Mutations in a minibinder designed against 7,8-dihydroneopterin aldolase

Target, 7,8-dihydroneopterin aldolase from Cryptobacteroides: MDINIEMNAAGTTDIVCGKGILELEGMEFHAFHGCLPHEKSTGNLYTVDFRAVLDMKAAALSDSLEDALDYGKVYEVICREMEVHSDLLEHLAGRIVNALAEAFPELEDFSVRVSKRRPPVRGVAAWSRVTMFHGSAPQPGQATELCTARKRHQRQAASEEGSEIGR

Starting minibinder: SEERREEIIEILEELLRALKKRLAESTDEESASALEIMIYLVQRYRDLVRNGRDGEDALRQARNMFKHSLKYFNEEIRELFERLFRIG

Folding the sequences together gives this model.
Amino acid sequence: MDINIEMNAAGTTDIVCGKGILELEGMEFHAFHGCLPHEKSTGNLYTVDFRAVLDMKAAALSDSLEDALDYGKVYEVICREMEVHSDLLEHLAGRIVNALAEAFPELEDFSVRVSKRRPPVRGVAAWSRVTMFHGSAPQPGQATELCTARKRHQRQAASEEGSEIGR
Amino acid sequence: SEERREEIIEILEELLRALKKRLAESTDEESASALEIMIYLVQRYRDLVRNGRDGEDALRQARNMFKHSLKYFNEEIRELFERLFRIG
């Protein structure tokens, strides 16, 4: 938690709300993405999670809807994209990110995670999942580590998470 | 009407119980997936009806799923859906 506390000229404190995280998680959908015949006829359950980093100072001080991100509209954009077929989770996640970036040009940093319940693999897996980012330069350490580790695993398929060096 | 809405909700609650029981008995991923999807659709329709919404799109989706998933349902579940589709 990054809290900046400032004293005003009257000796009282204002809460300075810097960047914060807004999440709309666990959005559930029945949809027909994927390549397999049963995915086209009965579909799959999906969960979409949205996470944005934004400056919340104005909304935190004003209590005005005009100063806040309209997460109802975020949901509607995602819902519309979930109705349009994609074969790959990566393509679906990419379309959602692009649609959100277009609808909310003020959002500089956000991610979308798309999870397919019970993917059609030979064994048992609870989810297959893609997280896609839209954003400016990552913060030192955290965002760089996520980006590097994710790209390395995706390019090499089946690589275990947690080793940047073994490649 | 209010009586019809209450009847629909009662059928939906019975459907949810029966579907969840069938899901707990399932041993293959395809059956579990179909049952989970149908539970989701029935819950959505129930919630819309409880809130006074017509729910026609949700009902249509449930009817389509029922048509494609008959082999996953026992006779109790099929009869409940047939009652639902006559009323809803």

All structures and effects on binding described here were computed, and none was measured experimentally.

Step 1. Glu29Ile/Glu36Arg greatly reduced predicted binding relative to the starting design, the first parent. Both glutamates lay on binder helix 2. Glu29 had formed a salt bridge with target Arg118 and rested against target Val124, while Glu36 had paired with target Arg117 and Arg118. The variant could not be placed reliably, probably because it removed both acids and set a positive charge opposite the arginines.

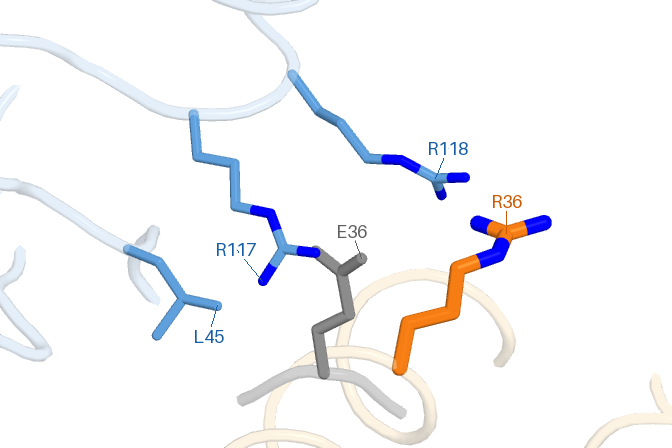
Glu36Arg near target Leu45, Arg117 and Arg118, with the old side chain in gray, the new one in orange and target residues in blue. The close-ups each come from a single predicted structure, whose polar contacts are dashed; some don't hold up in repeat predictions, and the text doesn't count them.

Step 2. With Ser33Tyr/Glu36Asp, predicted binding fell sharply, and no dependable binding mode emerged. Ser33, on helix 2, had only grazed target Asn44 and Arg118, where a tyrosine ring may not fit. Aspartate kept the charge at position 36 but, being one carbon shorter, may not have reached both arginines. Either mutation could have been responsible.

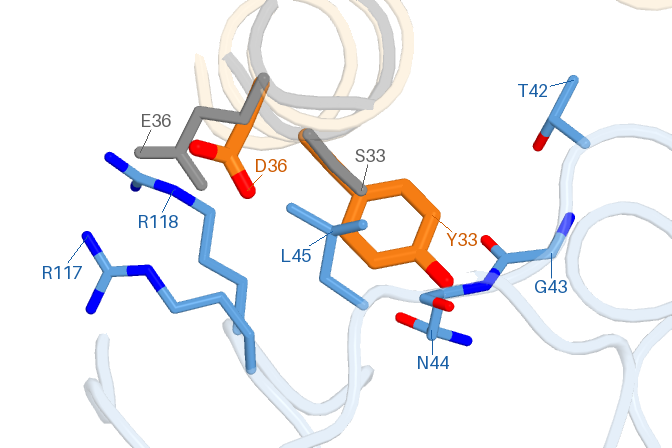
Ser33Tyr/Glu36Asp laid onto the parent's pose, near target Asn44, Arg117 and Arg118.

Step 3. Leu15Thr/Ala32Ile reduced predicted binding and left the binder's placement uncertain. Leu15, on helix 1, had no consistent target contact, whereas Ala32, on helix 2, lay against target Arg118. Both new residues are β-branched and less favorable in helices, so the cost may have arisen within the binder.

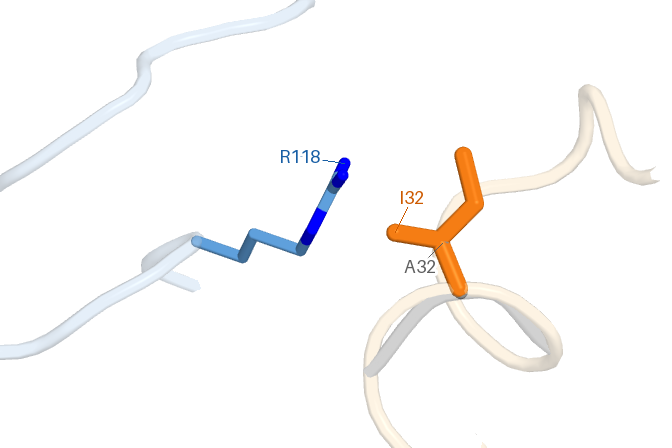
Ala32Ile laid onto the parent's pose, beside target Arg118.

Step 4. Predicted binding was essentially unchanged by Glu29Asp/His68Ser, and the parent was retained. Asp29 kept the salt bridge to target Arg118 but no longer reached Val124. On helix 3, His68 had leaned on target Thr42, while Ser68 only brushed target Ser41. Binder Tyr40 also lost contact with target Phe29. Charge thus appeared more important than length at position 29.

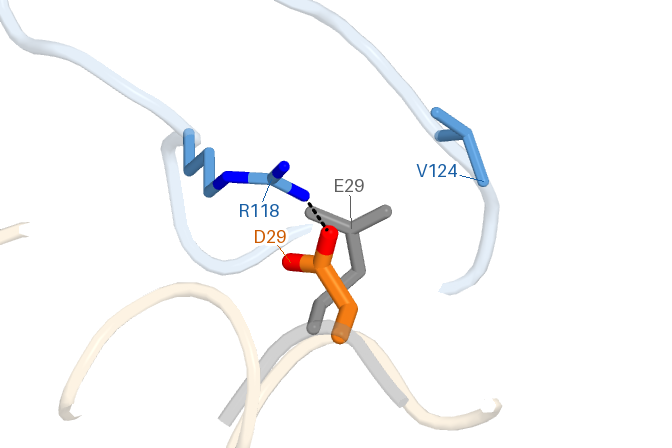
Glu29Asp with target Arg118 and Val124.

Step 5. Tyr40Phe/Met65Glu also left predicted binding about the same and was not adopted. Tyr40, on helix 2, had lain across target Glu28, Phe29, His30 and Leu45 and hydrogen-bonded to the Glu28 backbone. Phenylalanine lost that bond but touched all four residues, suggesting that the ring mattered more than the hydroxyl. On helix 3, the contact of Met65 with target Thr42 gave way to marginal contacts of Glu65 with target His30 and Thr42.

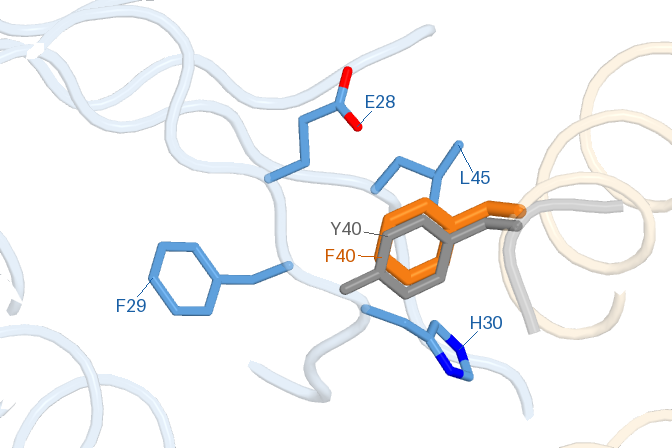
Tyr40Phe with target Glu28, Phe29, His30 and Leu45.

Step 6. Asp57Arg improved predicted binding. Asp57, on helix 3, had made no persistent contact, but the longer, positively charged arginine formed a salt bridge with Glu83 in a target helix. This new ion pair probably accounted for the gain, and the variant became the parent.

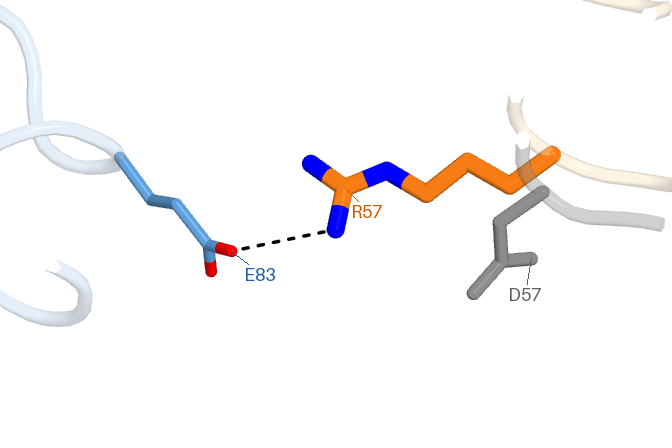
Asp57Arg with target Glu83.

Step 7. Tyr40Phe/Leu41Gly lowered predicted binding. Phe40 again kept the ring contacts without the hydrogen bond, while glycine removed the contact between binder Leu41 and target His30. Since Phe40 had been tolerated in step 5, Gly41 was the likelier cause, through lost packing or a more flexible helix 2.

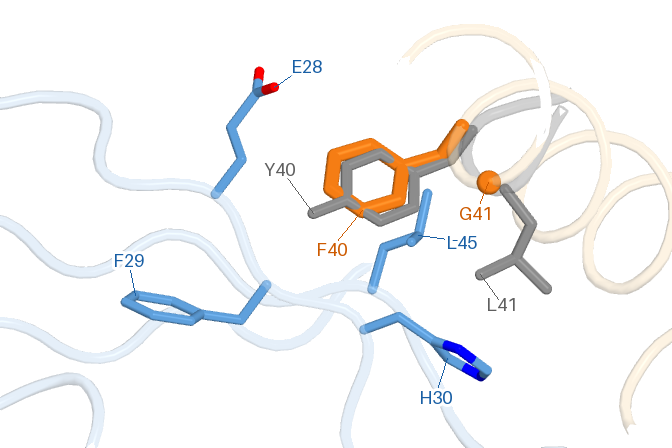
Tyr40Phe/Leu41Gly with target Glu28, Phe29, His30 and Leu45.

Step 8. Predicted binding was reduced by Met65Tyr alone. Tyrosine preserved the methionine's contact with target Thr42 and added one with target His30, so the contacts did not explain the decline. A bulky, rigid ring may have fitted less well than a flexible chain.

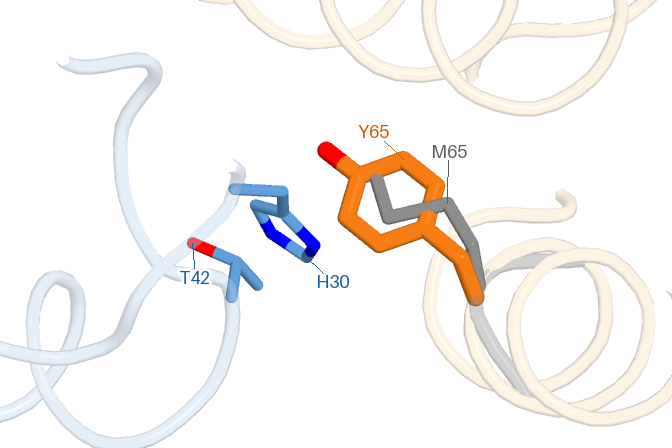
Met65Tyr with target His30 and Thr42, the parent binder laid onto the new pose.

Step 9. Glu30Arg/Ala32Met improved predicted binding, and both helix 2 mutations were carried forward. Ala32 made only slight contact with target Arg118 in the parent, whereas Met32 lay firmly against it. Neither glutamate nor arginine at binder position 30 engaged the target consistently. Methionine packing along the arginine side chain was a plausible source of the gain, although it was not tested separately.

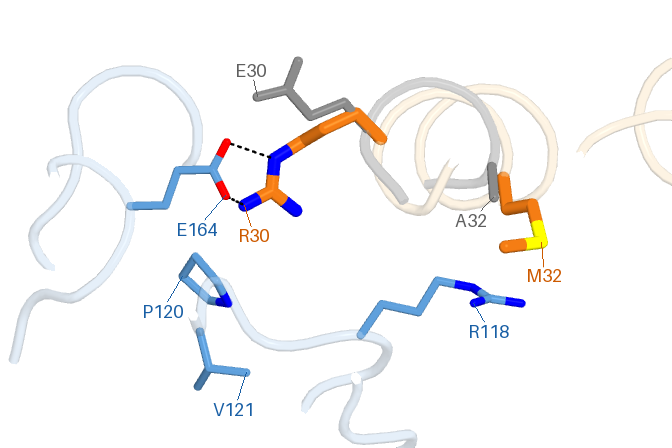
Glu30Arg/Ala32Met near target Arg118, Pro120, Val121 and Glu164.

Step 10. Tyr40Glu/Leu41Ala caused a large reduction in predicted binding. The variant had no well-defined position on the target. It lacked both the ring that had covered target Glu28, Phe29, His30 and Leu45 and the leucine that had met His30. The new carboxylate may also have been repelled by target Glu28.

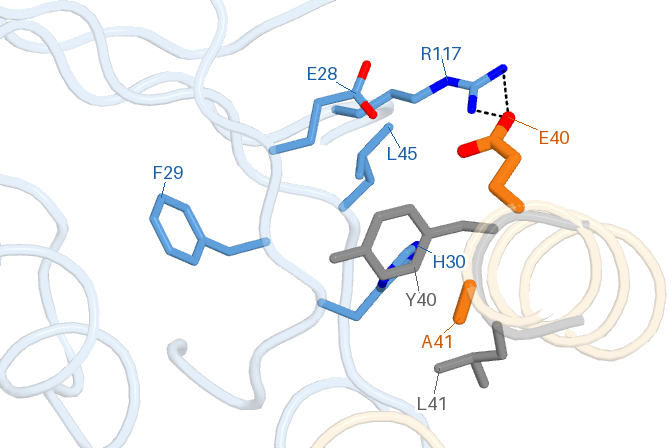
Tyr40Glu/Leu41Ala near target Glu28, Phe29, His30, Leu45 and Arg117.

Step 11. For Arg30Gln/Tyr40His, predicted binding was reduced. Binder position 30 had no lasting contact with either side chain. His40 still met target Glu28, Phe29 and Leu45 but lost target His30 and the backbone hydrogen bond. Binder Asn64 also lost a hydrogen bond to the backbone of target Ser41. The smaller, more polar ring probably covered this surface less well, although Gln30 may have contributed.

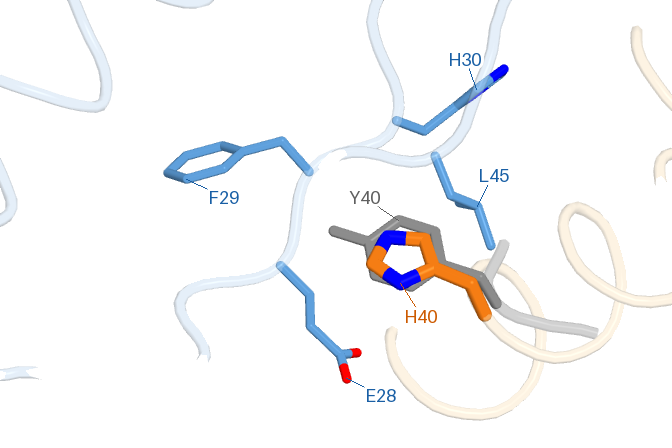
Tyr40His with target Glu28, Phe29, His30 and Leu45.

Step 12. Tyr40Phe/Gly55Tyr improved predicted binding and yielded the next parent. Phe40 kept the ring contacts and gave up the hydrogen bond, as before. Position 55, in a binder loop, had no regular target contact as glycine or tyrosine. Binder His68 shifted from target Thr42 to Ser41, and binder Asn64 lost its hydrogen bond to the Ser41 backbone. These changes offered no clear explanation, and neither mutation could be credited alone.

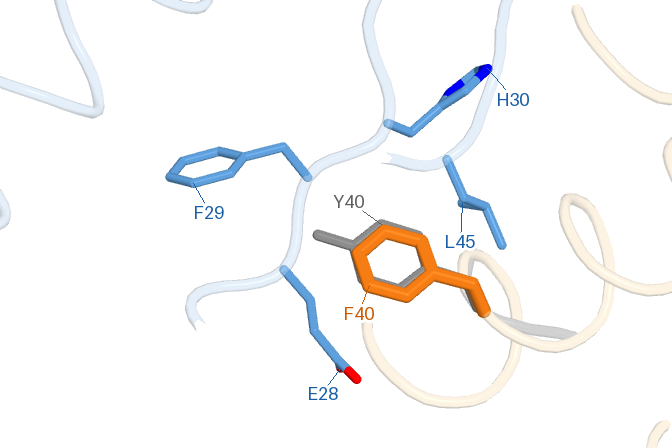
The Tyr40Phe side chains beside target Glu28, Phe29, His30 and Leu45.

Step 13. Predicted binding dropped steeply with Ser33Arg/Asn64Gln. Ser33 had scarcely touched target Arg118, and Arg33 hydrogen-bonded to its backbone. On helix 3, Gln64 lost the faint contact of Asn64 with target Ser41. Binder Arg30, which in this parent lay against target His38 and hydrogen-bonded to it, lost both interactions. A large cation beside target Arg118 may have cost more than its new bond supplied.

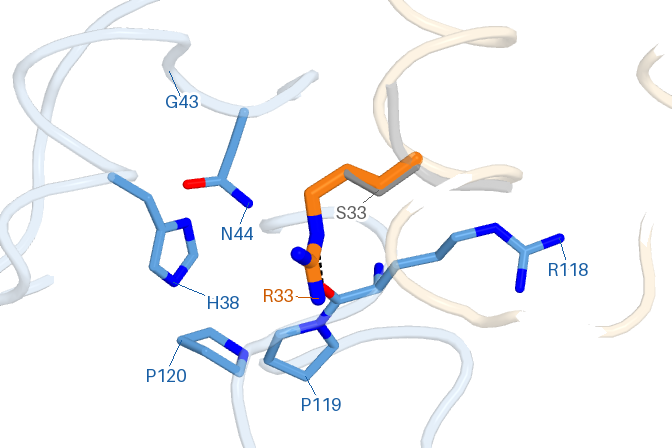
Ser33Arg near target His38, Gly43, Asn44, Arg118, Pro119 and Pro120.

Step 14. Arg30Gln/Ile37Asn strongly reduced predicted binding, and no reliable complex was obtained. The mutations replaced the arginine that had engaged target His38 and the helix 2 isoleucine that had nestled against target His30, Asn44 and Leu45. Gln30 had accompanied a smaller decline in step 11, on an earlier parent, so a polar amide at the tightly packed position 37 was plausibly the larger problem.

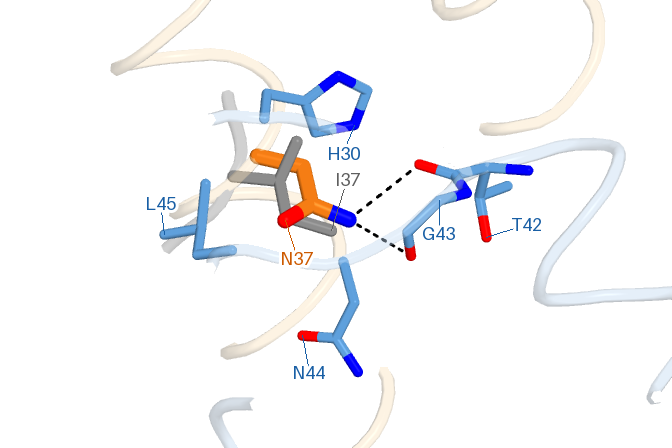
Ile37Asn near target His30, Thr42, Gly43, Asn44 and Leu45.

Step 15. A large loss of predicted binding followed Phe40Asn/Met65Tyr. Asn40 hydrogen-bonded to target Glu28 but packed only against Leu45, leaving target Phe29 and His30. Tyr65 again met target His30 and Thr42, and binder His68 lost contact with target Ser41. Met65Tyr had been unfavorable alone, and removing the ring at position 40 probably deepened the loss.

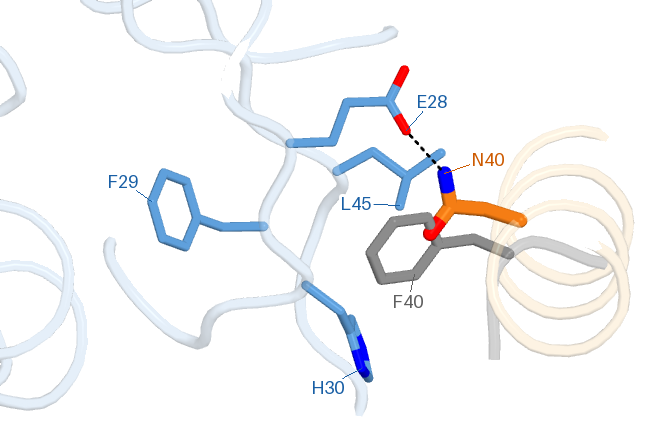
Phe40Asn with target Glu28, Phe29, His30 and Leu45.

Step 16. Lys20Arg/Gln61Asn had no appreciable effect on predicted binding, and the parent was kept. These conservative mutations, on helices 1 and 3 respectively, involved positions with no sustained target contact before or after.

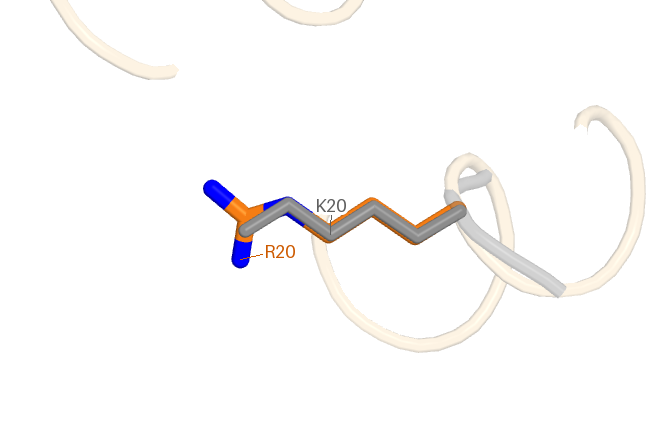
Lys20Arg, with no target residue close enough to be drawn.

Step 17. Arg30Met/Glu36Pro greatly reduced predicted binding, leaving no trustworthy placement. Methionine could not reproduce the hydrogen bond of Arg30 to target His38, and proline removed the carboxylate that had paired with target Arg117 and Arg118. Proline also lacks a backbone amide hydrogen and probably distorted helix 2.

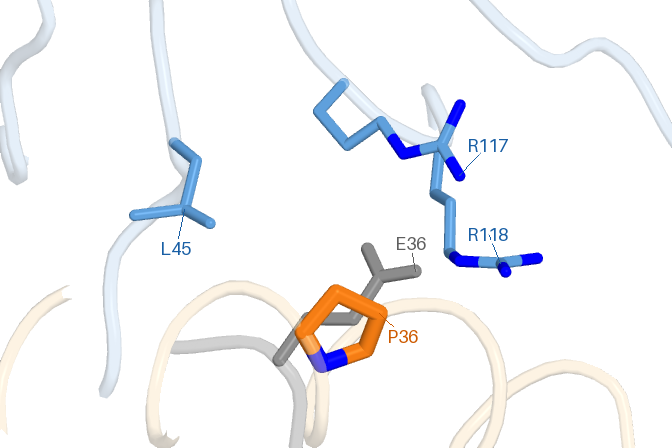
Arg30Met/Glu36Pro at position 36, laid onto the parent's pose near target Leu45, Arg117 and Arg118.

The best design was the variant from step 12, carrying Glu30Arg/Ala32Met/Tyr40Phe/Gly55Tyr/Asp57Arg. Its interface was modelled with confidence, and its predicted binding was greatly improved over the start.

Final minibinder: SEERREEIIEILEELLRALKKRLAESTDERSMSALEIMIFLVQRYRDLVRNGRDYERALRQARNMFKHSLKYFNEEIRELFERLFRIG

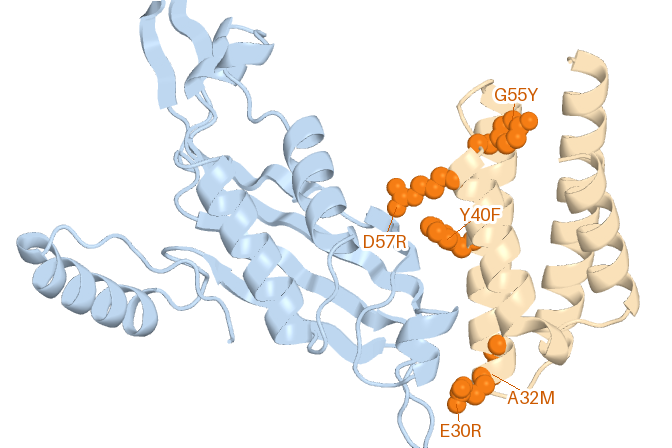
The final complex, with the target in pale blue, the binder in pale orange and side chains that differ from the start as orange spheres.

Overall, the predictions favored a binder whose helix 2 offered acids to target Arg117 and Arg118 and nonpolar side chains to the surface around target His30 and Leu45. The preferred residues were Glu36, an acid at position 29, Ile37, Leu41 and a six-membered aromatic ring at position 40, whose hydroxyl appeared dispensable. Met32 against target Arg118 and Arg30 against target His38 were favored as a pair. On helix 3, Arg57 opposite target Glu83 gave the only predicted gain traceable to a single mutation, while the contacts of Met65 and His68 seemed less essential.

The predictions disfavored tyrosine at binder position 65. They also argued against replacing Glu36, enlarging Ser33, placing smaller polar residues at positions 37 or 40, and introducing glycine or proline into helix 2, although each of these was tested only alongside another mutation.